Designing a minibinder against a TusE/DsrC/DsvC family sulfur relay protein

The target is a TusE/DsrC/DsvC family sulfur relay protein from Gammaproteobacteria.

Target sequence: MPDITKQIRNPETSSPETLDQQHDMAGWNRETGERVAAEEGVTMTDAHWEVVDFLRRHYLEHGPASSGRELAKALDEAFSGHGGSRYLHQLFIKGPVAQGSRIGGLPVPPYTEDESFGSAM

Starting binder: SMSRKEKIKKRILKFLSKLEGEMSTDDFKELKESVIKAAEEGNNRKTVKEMRENLRKAFKDADRRIELLEKLLEILAQ

Predicted structure:
């Protein structure tokens, strides 16, 4: 008998609360992060892992970010000694917030990827 | 033949017993309840938020809270 009581919702990276996202944090380790990085063309170095570790620590301490701008600001401040956004985009060409979050097994915040604006966070 | 949830709960209780002396009895009870709930209901945003809040009540050091939450999530993912 079919179970028709549940509607399938299209999951968005910006709305993880509507679905049980049991794989975002709970199954993650650096091996899974390296697999995601390889799929995106990123060869992970210690510098990349510092950024991913920062994003994971931020999530563990503060919960999911309300916007990509919030994380971009936090990253710029934390890595200002290395050059901030310029340095971060050298590490993650498609955007340190978006790529760092995916590699870190974290939800990508809303308003992180805006191709019409000509930049990725 | 213990179920997966029962195995996770056993590992959780063993881990939490190592923390009991680091916090008040009330804080430990609240943390333990939130972690057992996460083992039963799954690691979702609501159960993780409850564990984070209880760790914030029990521990002043942010690095310690982060370390403990990450370890709890690792166990819960088994």
């Amino acid at each position: 008998m079919p179970d028709i009581t549940k509607q399938i919702r299209n999951p968005e990276t910006s709305s993880p609360e509507t679905l049980d996202q049991q794989h975002d944090m709970a199954g993650w380790n650096r091996e899974t992060g390296e697999r995601v990085a390889a799929e995106e063309g990123v060869t992970m170095t210690d510098a990349h892992w510092e950024v991913v570790d920062f994003l994971r620590r931020h999530y563990l301490e503060h919960g999911p970010a309300s916007s990509g701008r919030e994380l971009a600001k936090a990253l710029d401040e934390a890595f200002s000694g290395h050059g901030g956004s310029r340095y971060l985009h050298q590490l993650f060409i498609k955007g340190p917030v978006a790529q760092g979050s995916r590699i870190g097994g974290l939800p990508v915040p809303p308003y992180t990827e805006d191709e019409s604006f000509g930049s990725a966070m | 033949s213990m179920s997966r949830k029962e195995k996770i709960k056993k590992r959780i209780l063993k881990f939490l017993s190592k923390l009991e002396g680091e916090m008040s009895t009330d804080d430990f009870k609240e943390l333990k309840e939130s972690v057992i709930k996460a083992a039963e209901e799954g690691n979702n945003r609501k159960t993780v938020k409850e564990m984070r809040e209880n760790l914030r009540k029990a521990f002043k050091d942010a690095d310690r809270r982060i370390e403990l939450l990450e370890k709890l999530l690792e166990i819960l993912a088994q």

All structures and binding effects described here are computed, not measured.

The first step makes the binder substitutions R52->K/D63->E. R52, in helix 3, hydrogen bonds to the backbone of target Y59 and L60, and D63, in helix 4, forms a salt bridge with target R57. With this pair, the binder is predicted to end up binding much worse. It has no reliable placement on the target, and the starting design remains the parent sequence. Both charges are preserved, so shape and reach may matter: lysine offers fewer hydrogen bond donors than arginine, and glutamate is longer than aspartate.

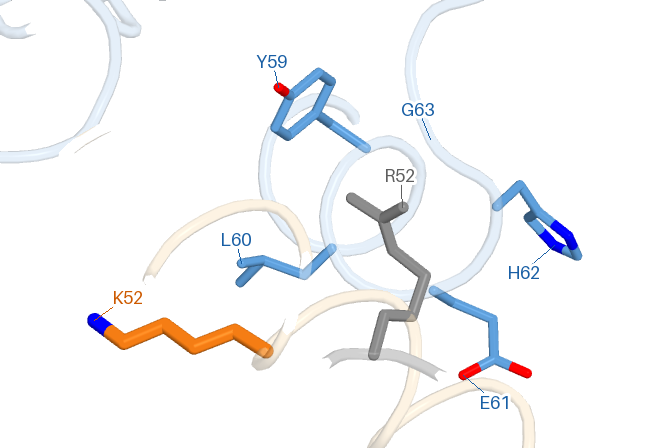
R52->K near target Y59 to G63, overlaid on the parent's pose, with the old side chain gray, the new one orange and target residues blue. Each close-up shows one of several predicted models, with close polar atoms joined by dashes; a bond that most other predictions lack is treated as absent in the text.

Step 2 is L16->I/E53->I, in helices 1 and 3, where neither residue has steady contact with the target. This variant is predicted to bind less strongly. Its position is uncertain, and it is dropped. Contacts do not explain the loss, though a beta-branched side chain such as isoleucine can disturb a helix or its packing.

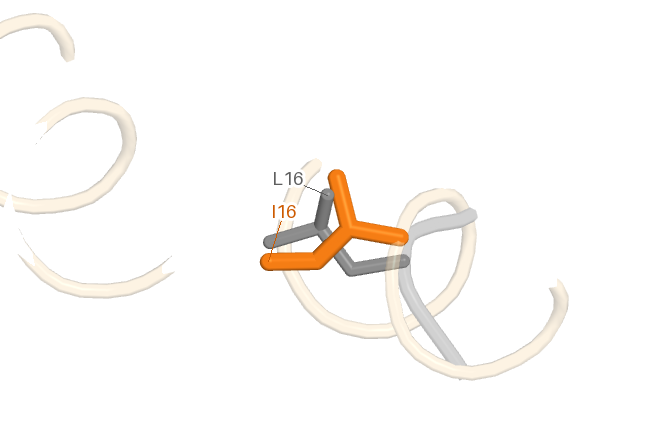
L16->I overlaid on the parent's pose, with no target residue near enough to draw.

Step 3 is R45->F/V48->L/R56->K/A77->G. In helix 3, R45 grazes target P64, V48 has no steady contact, and binder R56 holds target E61 through a salt bridge and a backbone hydrogen bond. A77, in helix 4, rests on target A26. Carrying these substitutions, the modelled complex appears more stable, and this becomes the parent sequence.

F45 lies against target Y59 and P107, and L48 against target Y59 and L60. K56 and G77 only brush the old partners, while L73 gains target A26. D63 loses its salt bridge, and R52 and I66 lose their links to target L60. The new hydrophobic contacts plausibly outweigh these losses, though no substitution can be credited alone.

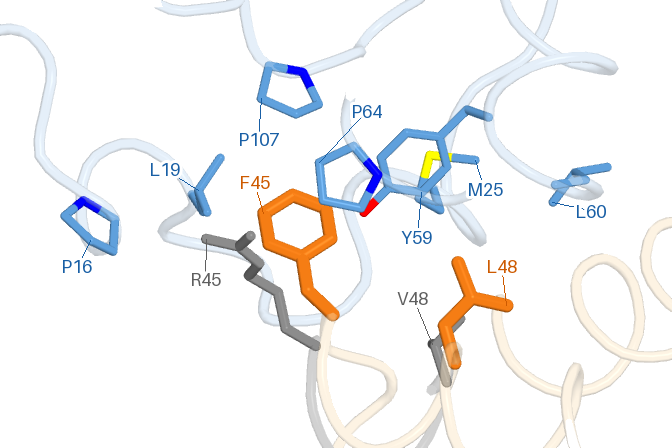
R45->F/V48->L with target residues including Y59, L60, P64 and P107.

Step 4 is R52->F/L69->D. R52 now leans on target E61, and L69, in helix 4, covers target L60. As for this pair, the binder is expected to bind far worse. No convincing complex emerges, and the parent stays. Aspartate likely puts a charge against a leucine, while phenylalanine cannot supply arginine's hydrogen bonds.

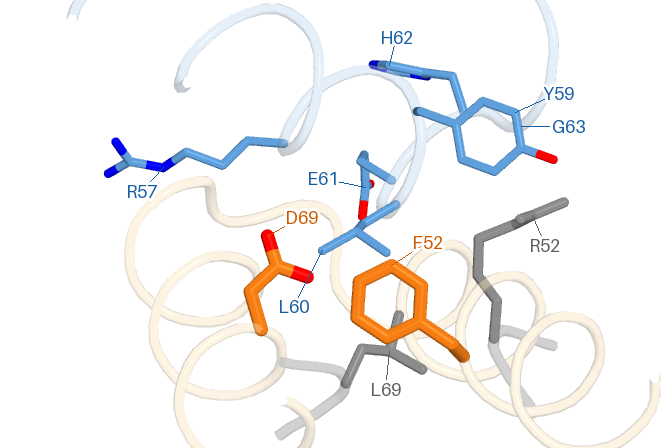
R52->F/L69->D overlaid on the parent's pose, near target R57 and Y59 to G63.

Step 5 is N43->L, at a binder loop residue touching target A26. The variant is predicted to bind about as strongly and is not adopted. Leucine touches the same alanine, while binder L73 loses its contact with it, so the extra hydrophobicity seems to buy nothing overall.

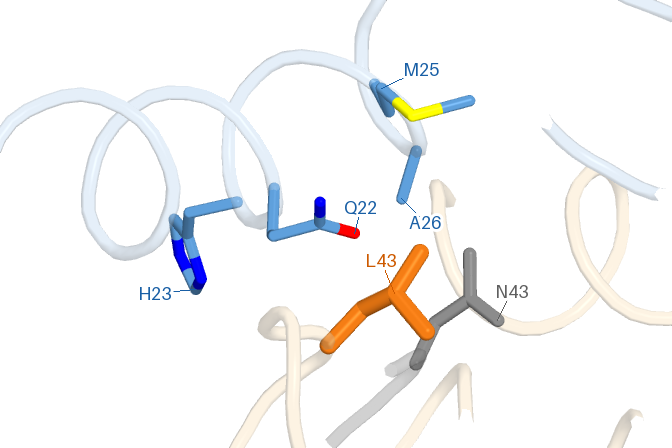
N43->L beside target Q22, H23, M25 and A26.

Step 6 is R52->S/R65->T/L73->W/L76->Y. R52 contacts target E61, and R65, in helix 4, forms a salt bridge with it. Farther along that helix, L73 meets target M25 and A26, and L76 grazes the same alanine. With all four, the predicted complex appears far less stable than the parent's. It has no dependable arrangement and is discarded. Removing two arginines near a glutamate could be costly, as could crowding by two large rings.

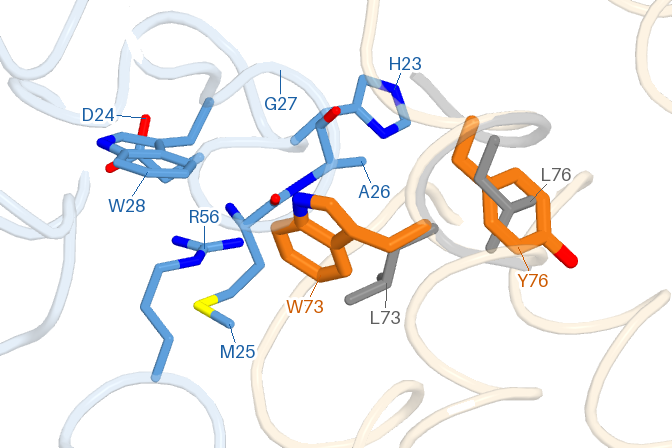
L73->W/L76->Y overlaid on the parent's pose, near target H23 to W28 and R56.

Step 7 is F45->Y/L48->R/I66->L/L69->F. F45 touches target Y59 and P107, L48 touches target Y59 and L60, I66 in helix 4 lies along target R57 and E61, and L69 covers target L60. Here the binder is predicted to end up binding much worse. Its placement is unresolved, and the parent stands. Arginine against a hydrophobic patch is one suspect, but three other contacts are reshaped at the same time.

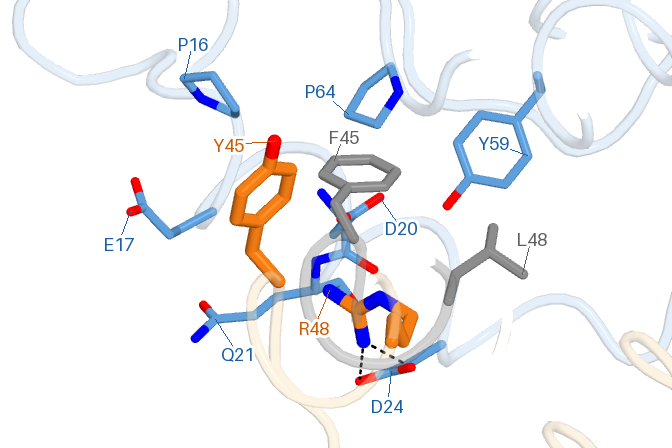
F45->Y/L48->R with target residues including D20, Q21, Y59 and P64.

Step 8 is A62->R, at a helix 4 residue that just reaches target E61. The variant is expected to bind less strongly and is set aside. R62 forms a salt bridge with target E61, but R65 loses its own. E70 gains a bridge to target R57, and L73 gains contact with target L60. The new arginine may merely duplicate a job already being done.

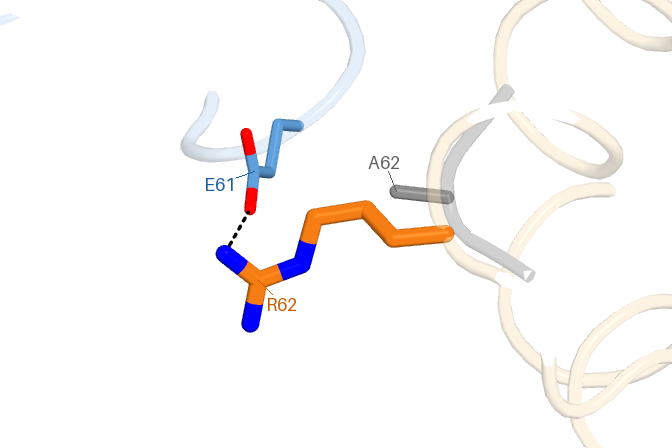
A62->R beside target E61.

Step 9 is K7->R/E20->K/F45->A/E53->I. F45 sits against target Y59 and P107, while the others, in helices 1 and 3, have no steady target contact. Carrying this set, the computed complex appears more stable, and it becomes the parent sequence.

A45 touches target D20 and Q21, and the other three still make no steady contact. R52 trades its contact with target E61 for a hydrogen bond to the target L60 backbone, and L73 also reaches that leucine. Alanine may let the binder seat differently, or losing two glutamates may suit the acidic target. E53->I was also in the unfavorable step 2, so its own effect is unclear.

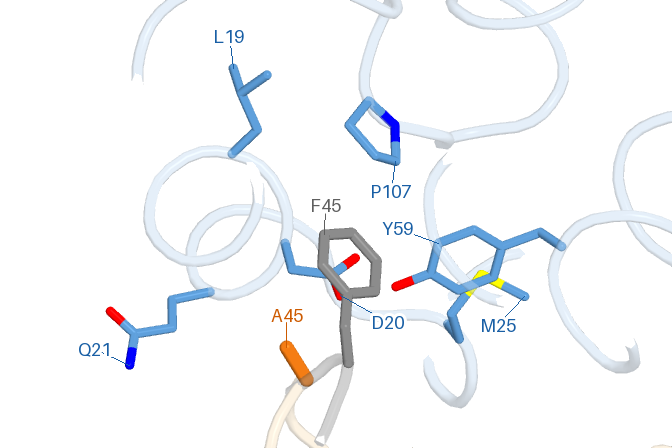
F45->A with target residues including D20, Q21, Y59 and P107.

Step 10 tries A62->R on this parent, where A62 still only brushes target E61. The binder is predicted to end up binding worse, and alanine stays. R62 again bridges to target E61, this time with no contact lost elsewhere, so displacing R65 cannot be the whole explanation. Immobilizing a flexible arginine and stripping away its water may cost more than the bridge repays.

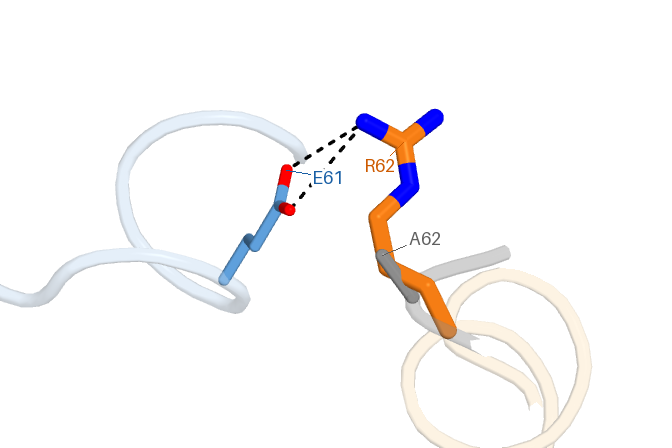
A62->R next to target E61.

Step 11 is R65->K/E70->H in helix 4. R65 pairs with target E61, while E70 pairs with target R57 and also touches target L60. The variant is predicted to bind less strongly and is not kept. The binder adopts a different pose, with K65 on target L60 and H70 on target P107. Both salt bridges are gone, suggesting that they help set the helix's position.

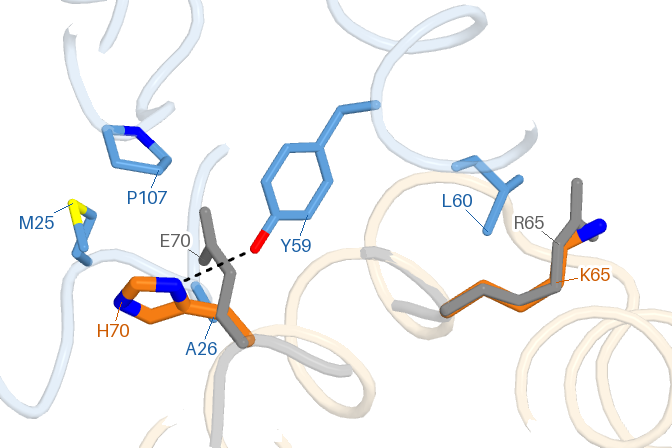
R65->K/E70->H with the old binder overlaid on the new pose, near target M25, A26, Y59, L60 and P107.

Step 12 is N44->F, at the start of helix 3, where asparagine has no steady target contact. Carrying this substitution, the modelled complex appears more stable, and it becomes the parent sequence.

F44 lies across target Q22, H23, M25 and A26, and the pose shifts. R52 gains target E61 and H62 but loses its backbone hydrogen bond, and D63 regains its bridge to target R57. N43 leaves target A26, and A45 leaves target D20. As the only substitution, phenylalanine earns the credit, likely because its broad ring buries surface that asparagine left uncovered.

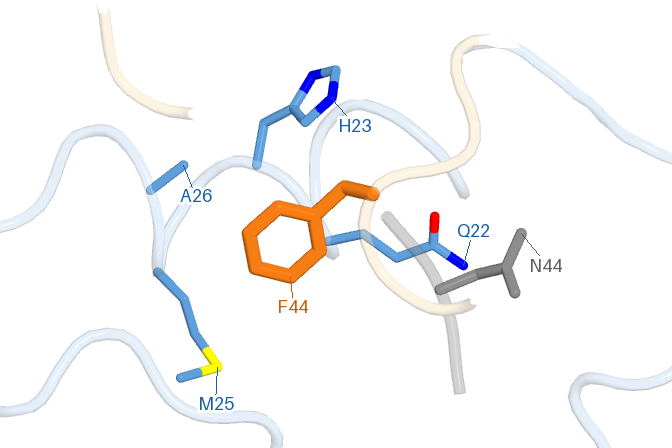
N44->F with the old binder overlaid on the new pose, beside target Q22, H23, M25 and A26.

Step 13 is F44->R/D63->W/I66->N/E70->Q. F44 covers the patch around target M25, D63 and E70 both bridge to target R57, and I66 lies along target R57 and E61. As for this set, the binder is expected to bind far worse. It finds no credible position, and the parent is retained. Two hydrophobic contacts turn polar and both acidic partners of target R57 vanish, any of which might be responsible.

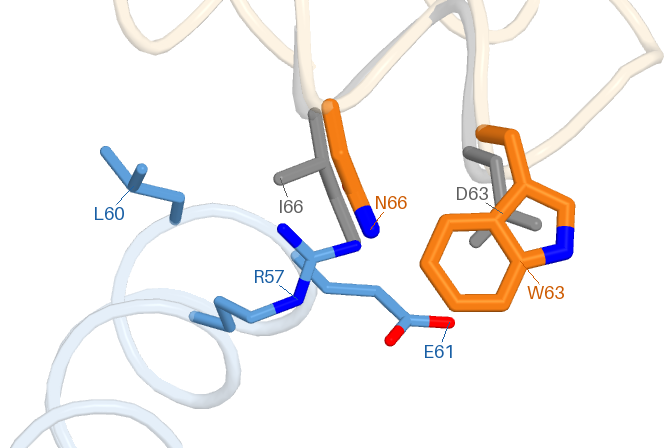
D63->W/I66->N overlaid on the parent's pose, near target R57, L60 and E61.

Step 14 is N43->Q/L48->F/A62->F/L76->M. All four touch the target only lightly: N43 at L19 and Q22, L48 at Y59, A62 at E61 and L76 at A26. This variant is predicted to bind much less strongly. Its docking is uncertain, and it is dropped. A light contact need not mean spare room, and the larger side chains may crowd the interface.

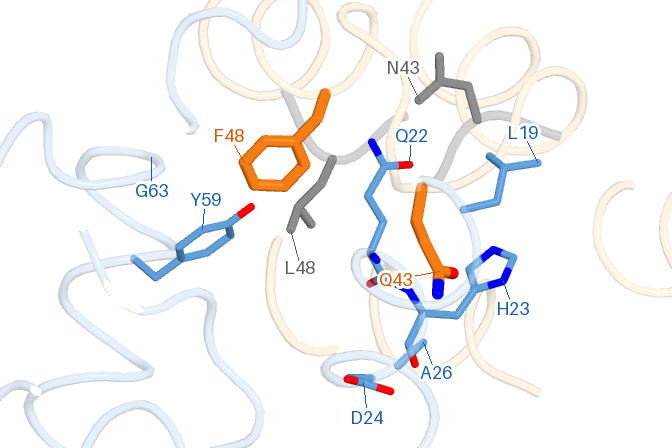
N43->Q/L48->F overlaid on the parent's pose, near target residues including L19, Q22, A26 and Y59.

Step 15 is F15->L/A45->F. F15, in helix 1, has no steady target contact, and A45 grazes target Q22. With this pair, the predicted complex appears more stable, and it becomes the parent sequence. The pose shifts and F45 meets target E17, Q21 and Q22, while L15 stays out of contact. The ring is the likelier contributor, though it is not tested alone. It now lies on a different patch from the one it left in step 9, which may explain why it suits this background.

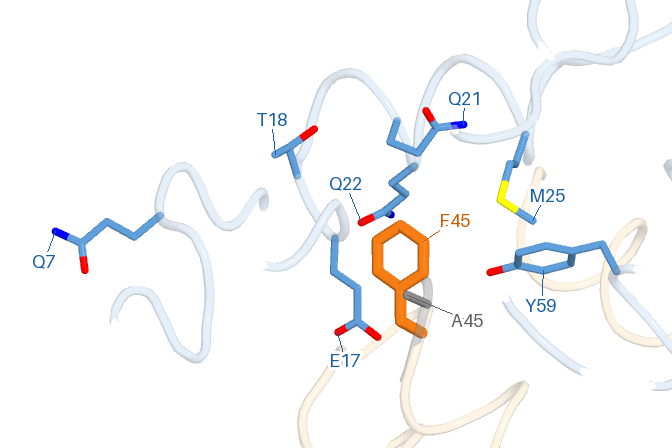
A45->F with target residues including E17, Q21 and Q22.

Step 16 is R52->P/R65->E/I66->F/L73->M. R52 lies along target E61, H62 and G63, R65 bridges to target E61, and I66 contacts target R57 and E61. L73 skims target M25, A26, R56 and L60. The binder is predicted to end up binding much worse. No trustworthy pose results, and the parent stays. Proline likely disrupts helix 3, and glutamate at 65 would face a like charge.

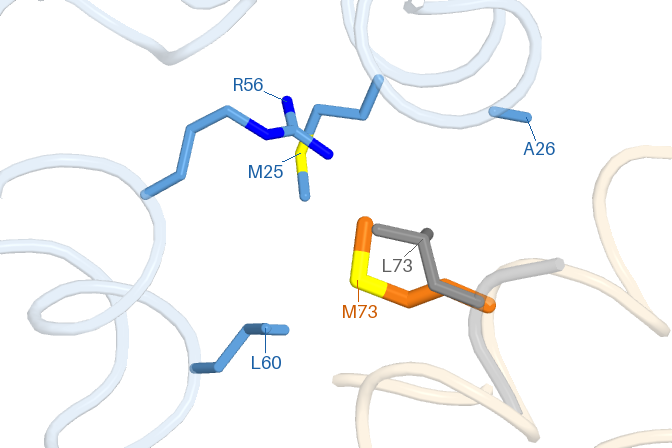
L73->M overlaid on the parent's pose, near target M25, A26, R56 and L60.

Step 17 is E22->K/F45->A. Binder E22, in helix 1, has no steady target contact, and F45 rests on target E17, Q21 and Q22. The variant is expected to bind less strongly and is not adopted. K22 makes no steady contact either, and A45 only brushes target Q22. R52 recovers hydrogen bonds to the backbone of target Y59 and L60, apparently without making up for the lost ring, although K22 may share the blame.

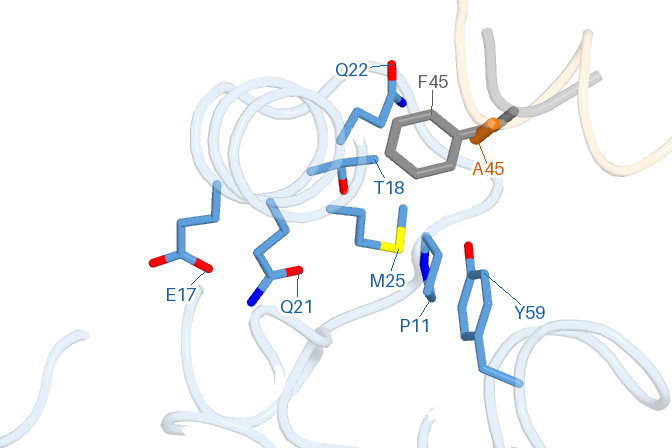
F45->A with target residues including E17, Q21, Q22 and Y59.

The best design is the one from step 15, predicted with a confident interface to bind far better than the start. It carries K7->R/F15->L/E20->K/N44->F/R45->F/V48->L/E53->I/R56->K/A77->G.

Final binder: SMSRKERIKKRILKLLSKLKGEMSTDDFKELKESVIKAAEEGNFFKTLKEMRINLKKAFKDADRRIELLEKLLEILGQ

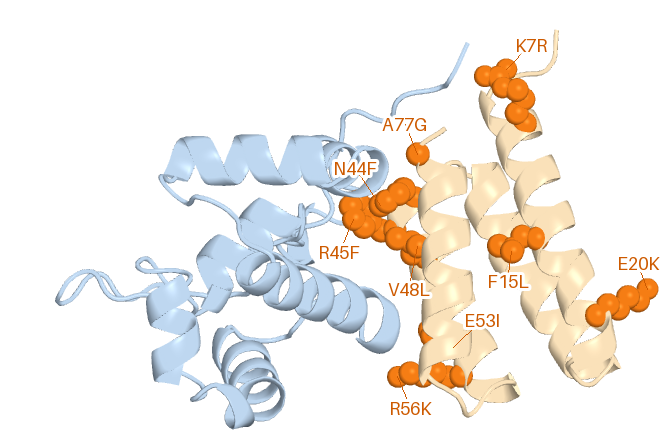
The whole final complex, with the target pale blue, the binder pale orange and side chains that differ from the start as orange spheres.

For this target, the predictions favor a binder that covers two patches. The first takes aromatic rings from helix 3: F44 on target Q22, M25 and A26, and F45 on target E17, Q21 and Q22. The evidence is clearest for F44, while the value of F45 seems to depend on the pose.

The second patch takes aliphatic side chains flanked by complementary charges. Binder I66 lies along target R57 and E61, and binder L69 and E70 meet target L60. Acidic D63 pairs with target R57, basic R65 pairs with target E61, and R52 runs along target E61 to G63. Every variant replacing one of these six binder residues fares worse in the predictions, though always with other substitutions present.

The predictions argue against an extra arginine at binder position 62, even though it makes a salt bridge. More tentatively, they argue against charges on the hydrophobic contacts, proline within helix 3, and enlarging several side chains at the interface edge at once.